Mutating a minibinder against a Polaromonas spore coat protein U/FanG domain

Target, a spore coat protein U/FanG domain-containing protein from an unclassified Polaromonas (possibly one domain of it): MRGHPMTHTPVRFFSPAWRGLLAALGLWLTLLSPPASAQLCTVVGVAPLFGTYSTSIGAPANGSVTVTCVVLGILGQDVSYTVKLGMSPQAQGTQRRMNNGSAFLNYNVFCDAGFNQVWGNGVSPTCAPTGGQAGLLGNLVTVFPVYGNIPAGQYVTPGTYGDNIAIDVLY

Starting minibinder: MEEILKELEKIDEKILEENGYKKEGDMFVKKDKDGNVVPVDILKPEVDPNGKTRSYRLVFPSLPNSTKEERVKKAEELKKEIEK

A model of the two together, with the target as the first chain:
């Protein structure tokens, strides 16, 4: 059998025009890569403003949490998220407390107007509202009511009480 | 990506302004007509593109014996806690 020394002319097959075409196709493919996750959400809270606490009637107040989600790209996307409220270090289990530096005032924030479900991380007995929309194009803005209450019958030292809680939107 | 995050931040800032908050540096505070913080609602909106977004809010009552000066002092204390 005759051994055929093939002339190595693969360089002509890889002319500058072919290298430019392959480079252009490679660039086009990277530009056509699908985007990463198509959901971005942000959150703002408007705190319940309790005003002056009366031991005889307590202090209920409403606030809100607003979640704004957008989808990236031109196709509708299913949007889903959970809204959690943190417990500060001064809380006792699911019972939130404000402090004035030396004393505590019990309060809570709830998912329902009847004050039955403490808004927390969604692990029983706490609630955590969910939101979203199937096939979302553009923006979704959702307002979640915050039902705050300072129960009556608390006899605490005078002063200014406060607490700091986090709002987490997970998606 | 970064442009969309900036637009979300603008929406959040508008929501805060519509609810009576005013920008003080990189935070938003609710103030009375004299520029005092009443009650303490110090917010710092945060946006996380990786699937978690966090904001802080302060919950703050005025007790019957609470003075305006005490409320302002408490507001500044809680603001320092958020900035940590």
């Amino acid at each position: 059998m005759r051994g055929h020394p093939m002339t190595h002319t693969p360089v002509r097959f890889f002319s500058p025009a072919w290298r430019g075409l392959l480079a252009a196709l490679g660039l086009w493919l990277t530009l056509l890569s699908p985007p990463a996750s198509a959901q971005l959400c942000t959150v703002v809270g408007v705190a319940p403003l309790f005003g002056t606490y009366s031991t005889s009637i307590g202090a209920p107040a409403n606030g809100s949490v607003t979640v704004t989600c957008v989808v990236l790209g031109i196709l509708g996307q299913d949007v889903s998220y959970t809204v959690k409220l943190g417990m500060s270090p001064q809380a006792q289990g699911t019972q939130r407390r404000m402090n004035n530096g030396s004393a505590f005032l019990n309060y809570n924030v709830f998912c329902d107007a009847g004050f039955n479900q403490v808004w927390g991380n969604g692990v029983s007995p706490t609630c955590a509202p969910t939101g979203g929309q199937a096939g979302l194009l553009g923006n979704l803005v959702t307002v979640f009511p915050v039902y705050g209450n300072i129960p009556a019958g608390q006899y605490v030292t005078p002063g200014t009480y406060g607490d700091n809680i986090a709002i987490d939107v997970l998606y | 990506m970064e442009e969309i995050l900036k637009e979300l931040e603008k929406i959040d800032e508008k929501i805060l302004e519509e609810n009576g908050y005013k920008k003080e540096g990189d935070m938003f505070v609710k103030k009375d007509k004299d520029g005092n913080v009443v009650p303490v609602d110090i917010l710092k909106p945060e946006v996380d593109p990786n699937g978690k977004t966090r904001s802080y809010r302060l919950v703050f009552p005025s007790l019957p014996n609470s003075t305006k000066e005490e409320r302002v002092k408490k507001a500044e204390e809680l603001k320092k806690e958020i900035e940590k």

The site comprises the target's strands around Leu40 to Val46 and Gly162 to Leu170, with neighboring loops. The binder meets it with two helices, a strand and a loop. All structures and outcomes here come from computer prediction, with nothing measured in the laboratory. Each design mutates the binder and is compared with the parent, the best design so far.

1. Q: What follows from leucine 8 to arginine, in the first helix, with serine 62 to tyrosine, in a loop? A: The design ranks far lower. Arg8 reaches the target's Val43 backbone but gives up Leu8's contacts with Leu40 and Thr68. Tyr62 loses serine's backbone hydrogen bonds to the target's Gly51 and Thr52. Either mutation could be responsible.

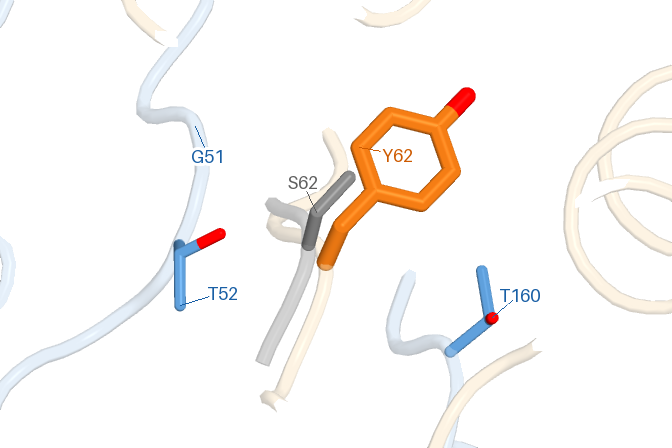
Serine 62 to tyrosine near the target's Gly51, Thr52 and Thr160, with the old side chain gray, the new one orange and target residues blue. Only one of the repeated predictions is pictured each time, with dashes for its possible hydrogen bonds; a bond that most other predictions lack is treated as absent in the text.

2. Q: How does lysine 52 to glutamate, on the interface strand, fare? A: It is predicted to diminish binding sharply. Lys52 lies against the target's Asp168, whereas Glu52 rests on Leu170. Repulsion between the acidic side chains is a likely cause.

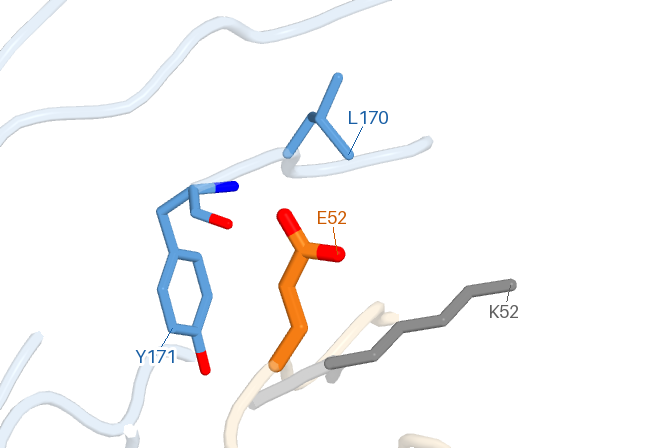
Lysine 52 to glutamate by the target's Leu170 and Tyr171, with the old binder superimposed on the new pose.

3. Q: What about proline 64 to arginine, in the loop after that strand? A: This ranks lower. Proline sits against the target's Thr52, which arginine only grazes. The binder shifts, and its Arg54 loses a salt bridge to the target's Asp168. Proline's rigid ring may hold the loop in place.

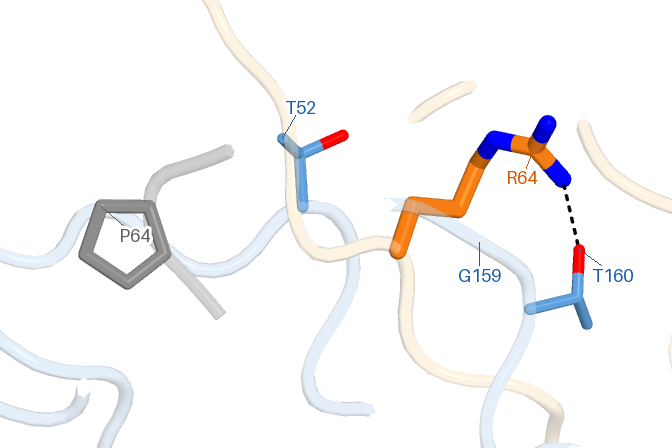
Proline 64 to arginine near the target's Thr52, Gly159 and Thr160, with the old binder superimposed.

4. Q: What comes of leucine 8 to serine with arginine 71 to lysine, in the second helix? A: Together they are predicted to diminish binding. Ser8 hydrogen-bonds to the target's Thr42 but cannot reach Leu40 or Thr68, and Lys71 loses arginine's faint contact with Thr160. Reduced nonpolar packing is plausible, though the mutations' effects cannot be separated.

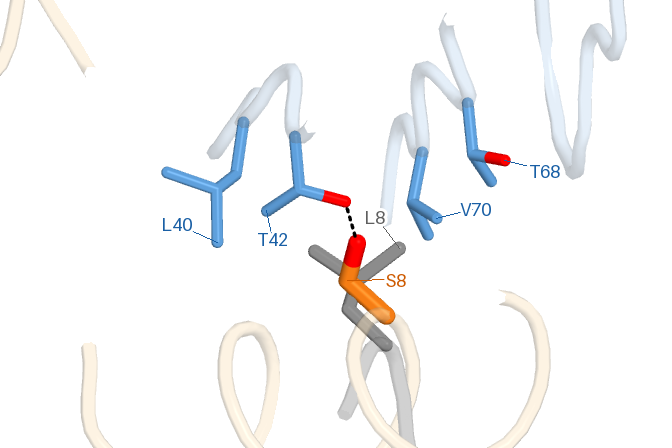
Leucine 8 to serine among the target's Leu40, Thr42, Thr68 and Val70.

5. Q: How does glycine 51 to serine, at the start of the interface strand, compare? A: It ranks lower. Glycine's backbone hydrogen bond to the target's Tyr171 disappears, and the target's Val169 pairs with the binder's Arg54 instead of Thr53. Glycine may permit a backbone shape that keeps the strands aligned.

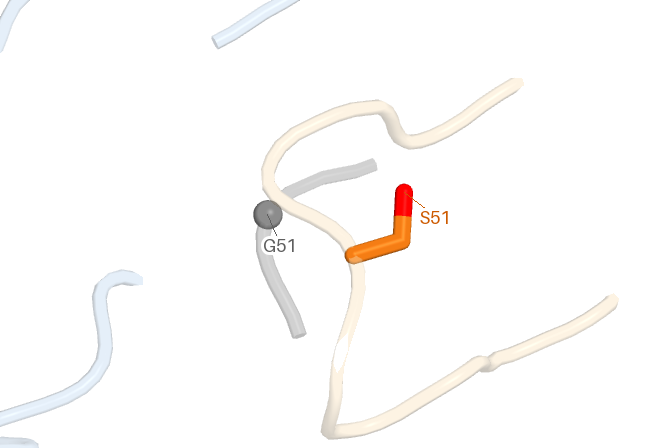
Glycine 51 to serine, with the old binder superimposed and no target residue close enough to draw.

6. Q: What does arginine 57 to lysine, midway along that strand, do? A: Predicted binding is greatly diminished. Arg57 lies against the target's Ala47 and Ile167 and pairs backbones with Ile165. With lysine, the complex cannot be modelled reliably, so contacts offer no explanation. Keeping the charge is evidently not enough.

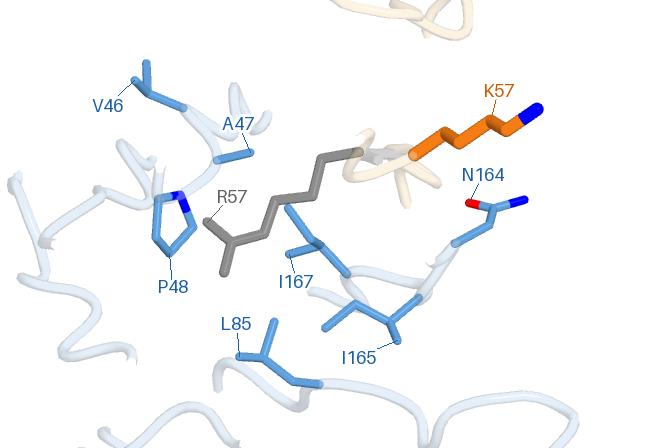
Arginine 57 to lysine, with target residues including Ala47, Ile165 and Ile167.

7. Q: And arginine 71 to glycine? A: The design ranks lower. Arginine only skims the target's Thr160, as glycine does Tyr155, yet the binder moves and its Lys74 loses a hydrogen bond to the target's Asn99. Glycine's flexibility may unsettle the second helix.

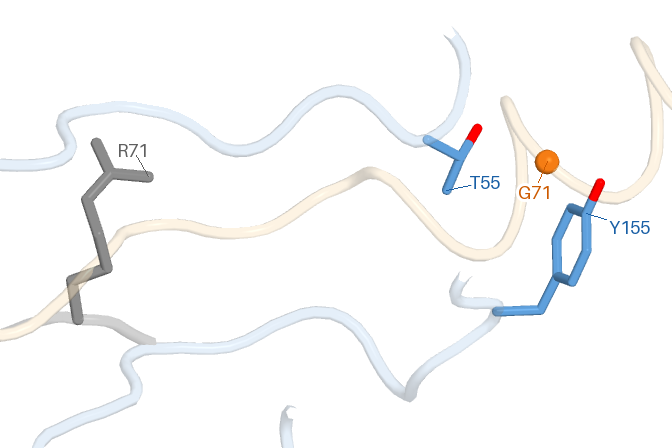
Arginine 71 to glycine near the target's Thr55 and Tyr155, with the old binder superimposed.

8. Q: Where does leucine 8 to valine rank? A: Lower than the parent. Valine keeps the target's Thr42 but loses Leu40 and Thr68, as arginine and serine do. This isolated mutation suggests that the patch needs leucine's reach as well as its nonpolar character.

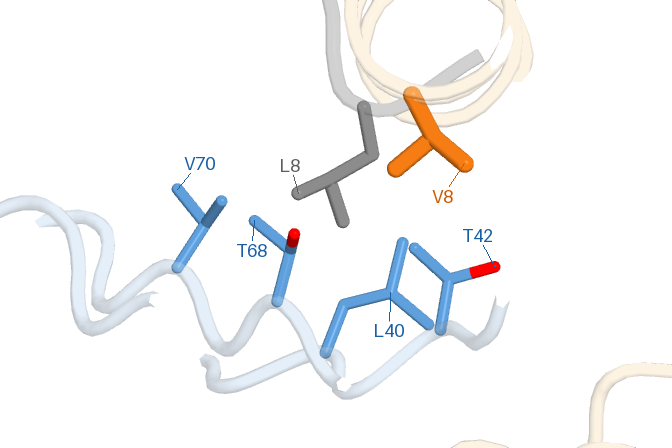
Leucine 8 to valine beside the target's Leu40, Thr42, Thr68 and Val70.

9. Q: What is the effect of glutamate 70 to serine, in the second helix? A: It is predicted to diminish binding. Glutamate's marginal contact with the target's Thr160 vanishes. The binder also shifts, breaking the backbone pairing of its Ser55 with the target's Ile167. So faint an original contact hardly explains this, and the effect may be indirect.

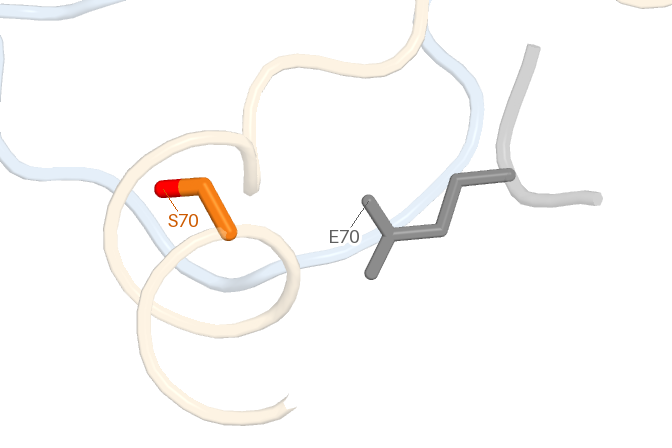
Glutamate 70 to serine, with the old binder superimposed and no target residue within drawing range.

10. Q: What happens with proline 45 to tyrosine, on the binder's preceding strand? A: It is predicted to boost binding, and this design becomes the parent. Proline has no lasting contact, while tyrosine lies against the target's Thr42. The binder's Leu43 also gains contact with the target's Val44. The larger ring probably covers surface that proline leaves open.

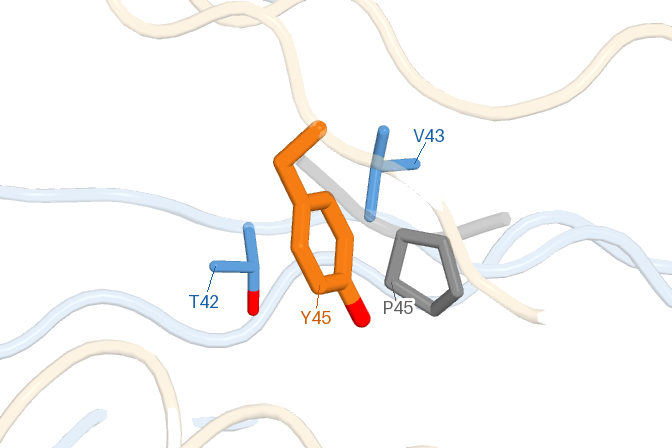
Proline 45 to tyrosine by the target's Thr42 and Val43, with the old binder superimposed.

11. Q: How does threonine 53 to aspartate, on the interface strand, fare? A: It ranks far lower. Thr53 hydrogen-bonds to the target's Tyr171 and to the backbones of Cys41 and Val169. Aspartate loses these bonds and merely brushes Leu170 as the binder shifts. This snug spot probably needs a hydroxyl donor and tolerates charge poorly.

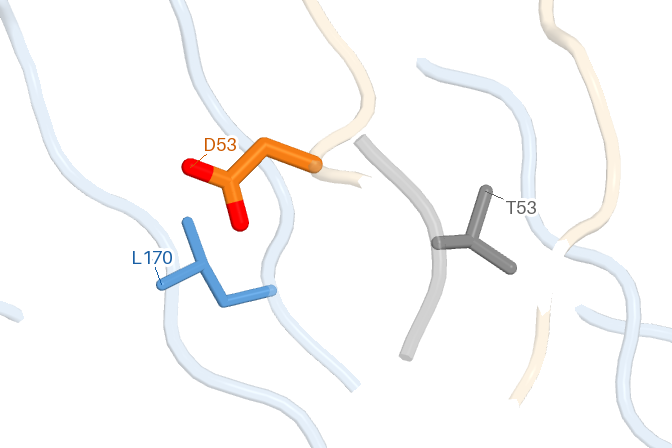
Threonine 53 to aspartate near the target's Leu170, with the old binder superimposed.

12. Q: What about glycine 51 to aspartate? A: Predicted binding is strongly diminished. As with serine, the backbone bond to the target's Tyr171 goes, the binder moves, and its Thr53 no longer bonds to the target's Cys41. Both substitutions suggest that a side chain here disturbs the strand's placement.

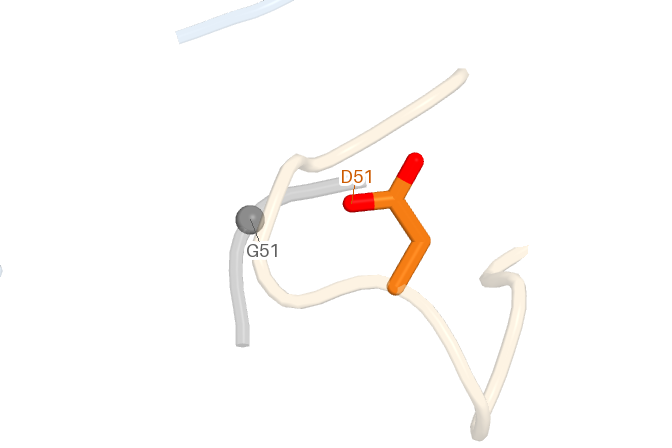
Glycine 51 to aspartate, with the old binder superimposed and no target residue near enough to show.

13. Q: What follows from arginine 57 to leucine? A: The design ranks higher and becomes the parent. In the outgoing parent, arginine rests only on the target's Ile165. Leucine pairs backbones with that residue and nestles against Gly45, Val46, Ala47 and Ile167. This nonpolar groove seems to suit a branched hydrocarbon better than either arginine or lysine.

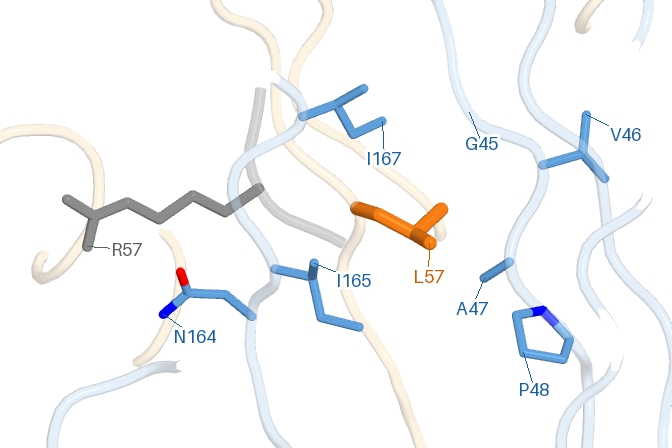
Arginine 57 to leucine, with target residues including Gly45, Val46, Ala47, Ile165 and Ile167.

14. Q: What comes of proline 39 to serine with aspartate 41 to glutamine, on an outlying strand? A: The pair is predicted to boost binding and is carried forward. Ser39 grazes the target's Ala47 and Leu49, where proline has no stable contact. Gln41 adds a light touch on Ala47 to aspartate's on Gly45. Farther away, the binder's Leu78 engages the target's Asn164. The faint local contacts explain little, and neither mutation can be credited alone.

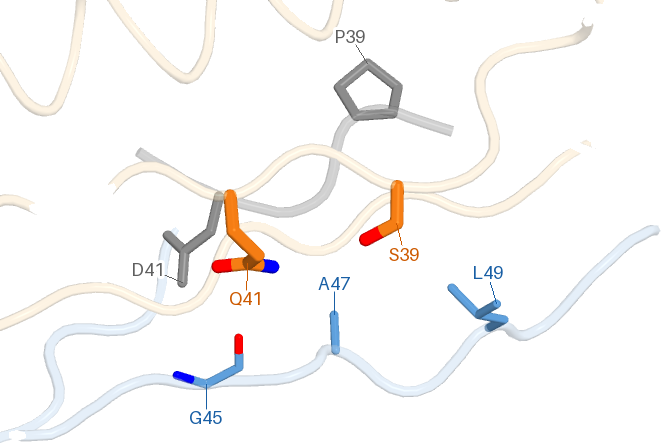
Proline 39 to serine and aspartate 41 to glutamine near the target's Gly45, Ala47 and Leu49.

15. Q: How does threonine 53 to aspartate with serine 62 to tyrosine compare? A: It ranks far lower. Asp53 keeps backbone pairing with the target's Val169 but loses the bonds to Cys41 and Tyr171. Tyr62 retains serine's backbone bond to the target's Thr52 and adds one to Gly51. Design 11 suggests that aspartate could account for the drop, while tyrosine's own effect remains unknown.

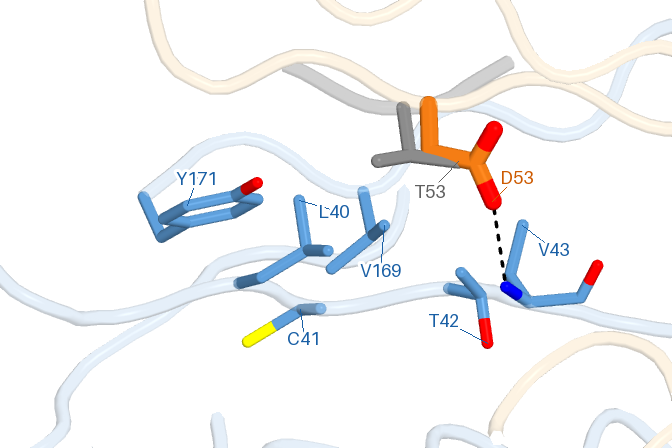
Threonine 53 to aspartate, with target residues including Cys41, Thr42, Val169 and Tyr171.

Design 14 is the best overall and ranks far higher than the start, with a confidently predicted interface. It carries proline 39 to serine, aspartate 41 to glutamine, proline 45 to tyrosine and arginine 57 to leucine.

Final minibinder: MEEILKELEKIDEKILEENGYKKEGDMFVKKDKDGNVVSVQILKYEVDPNGKTRSYLLVFPSLPNSTKEERVKKAEELKKEIEK

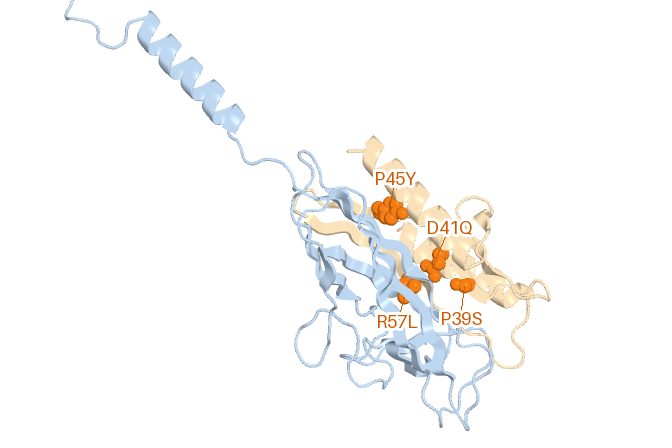
The final complex, with the target pale blue, the binder pale orange and side chains that differ from the start as orange spheres.

For this target, the predictions favor a binder strand paired along the target's Asp163 to Tyr171. That strand does best with glycine at 51, lysine at 52 beside the target's Asp168, threonine's hydroxyl at 53 and leucine at 57 in the nonpolar groove. Around it, the binder benefits from leucine at 8 spanning the target's Leu40, Thr42 and Thr68, tyrosine at 45 over Thr42, and proline at 64 against Thr52. Ser39 and Gln41 are supported only as a pair.

The predictions disfavor acidic residues at binder positions 51 to 53, serine at 51, lysine at 57, a shorter side chain at 8 and arginine at 64. They also argue against trimming Glu70 to serine or Arg71 to glycine, although these residues lie at the fringe of the interface.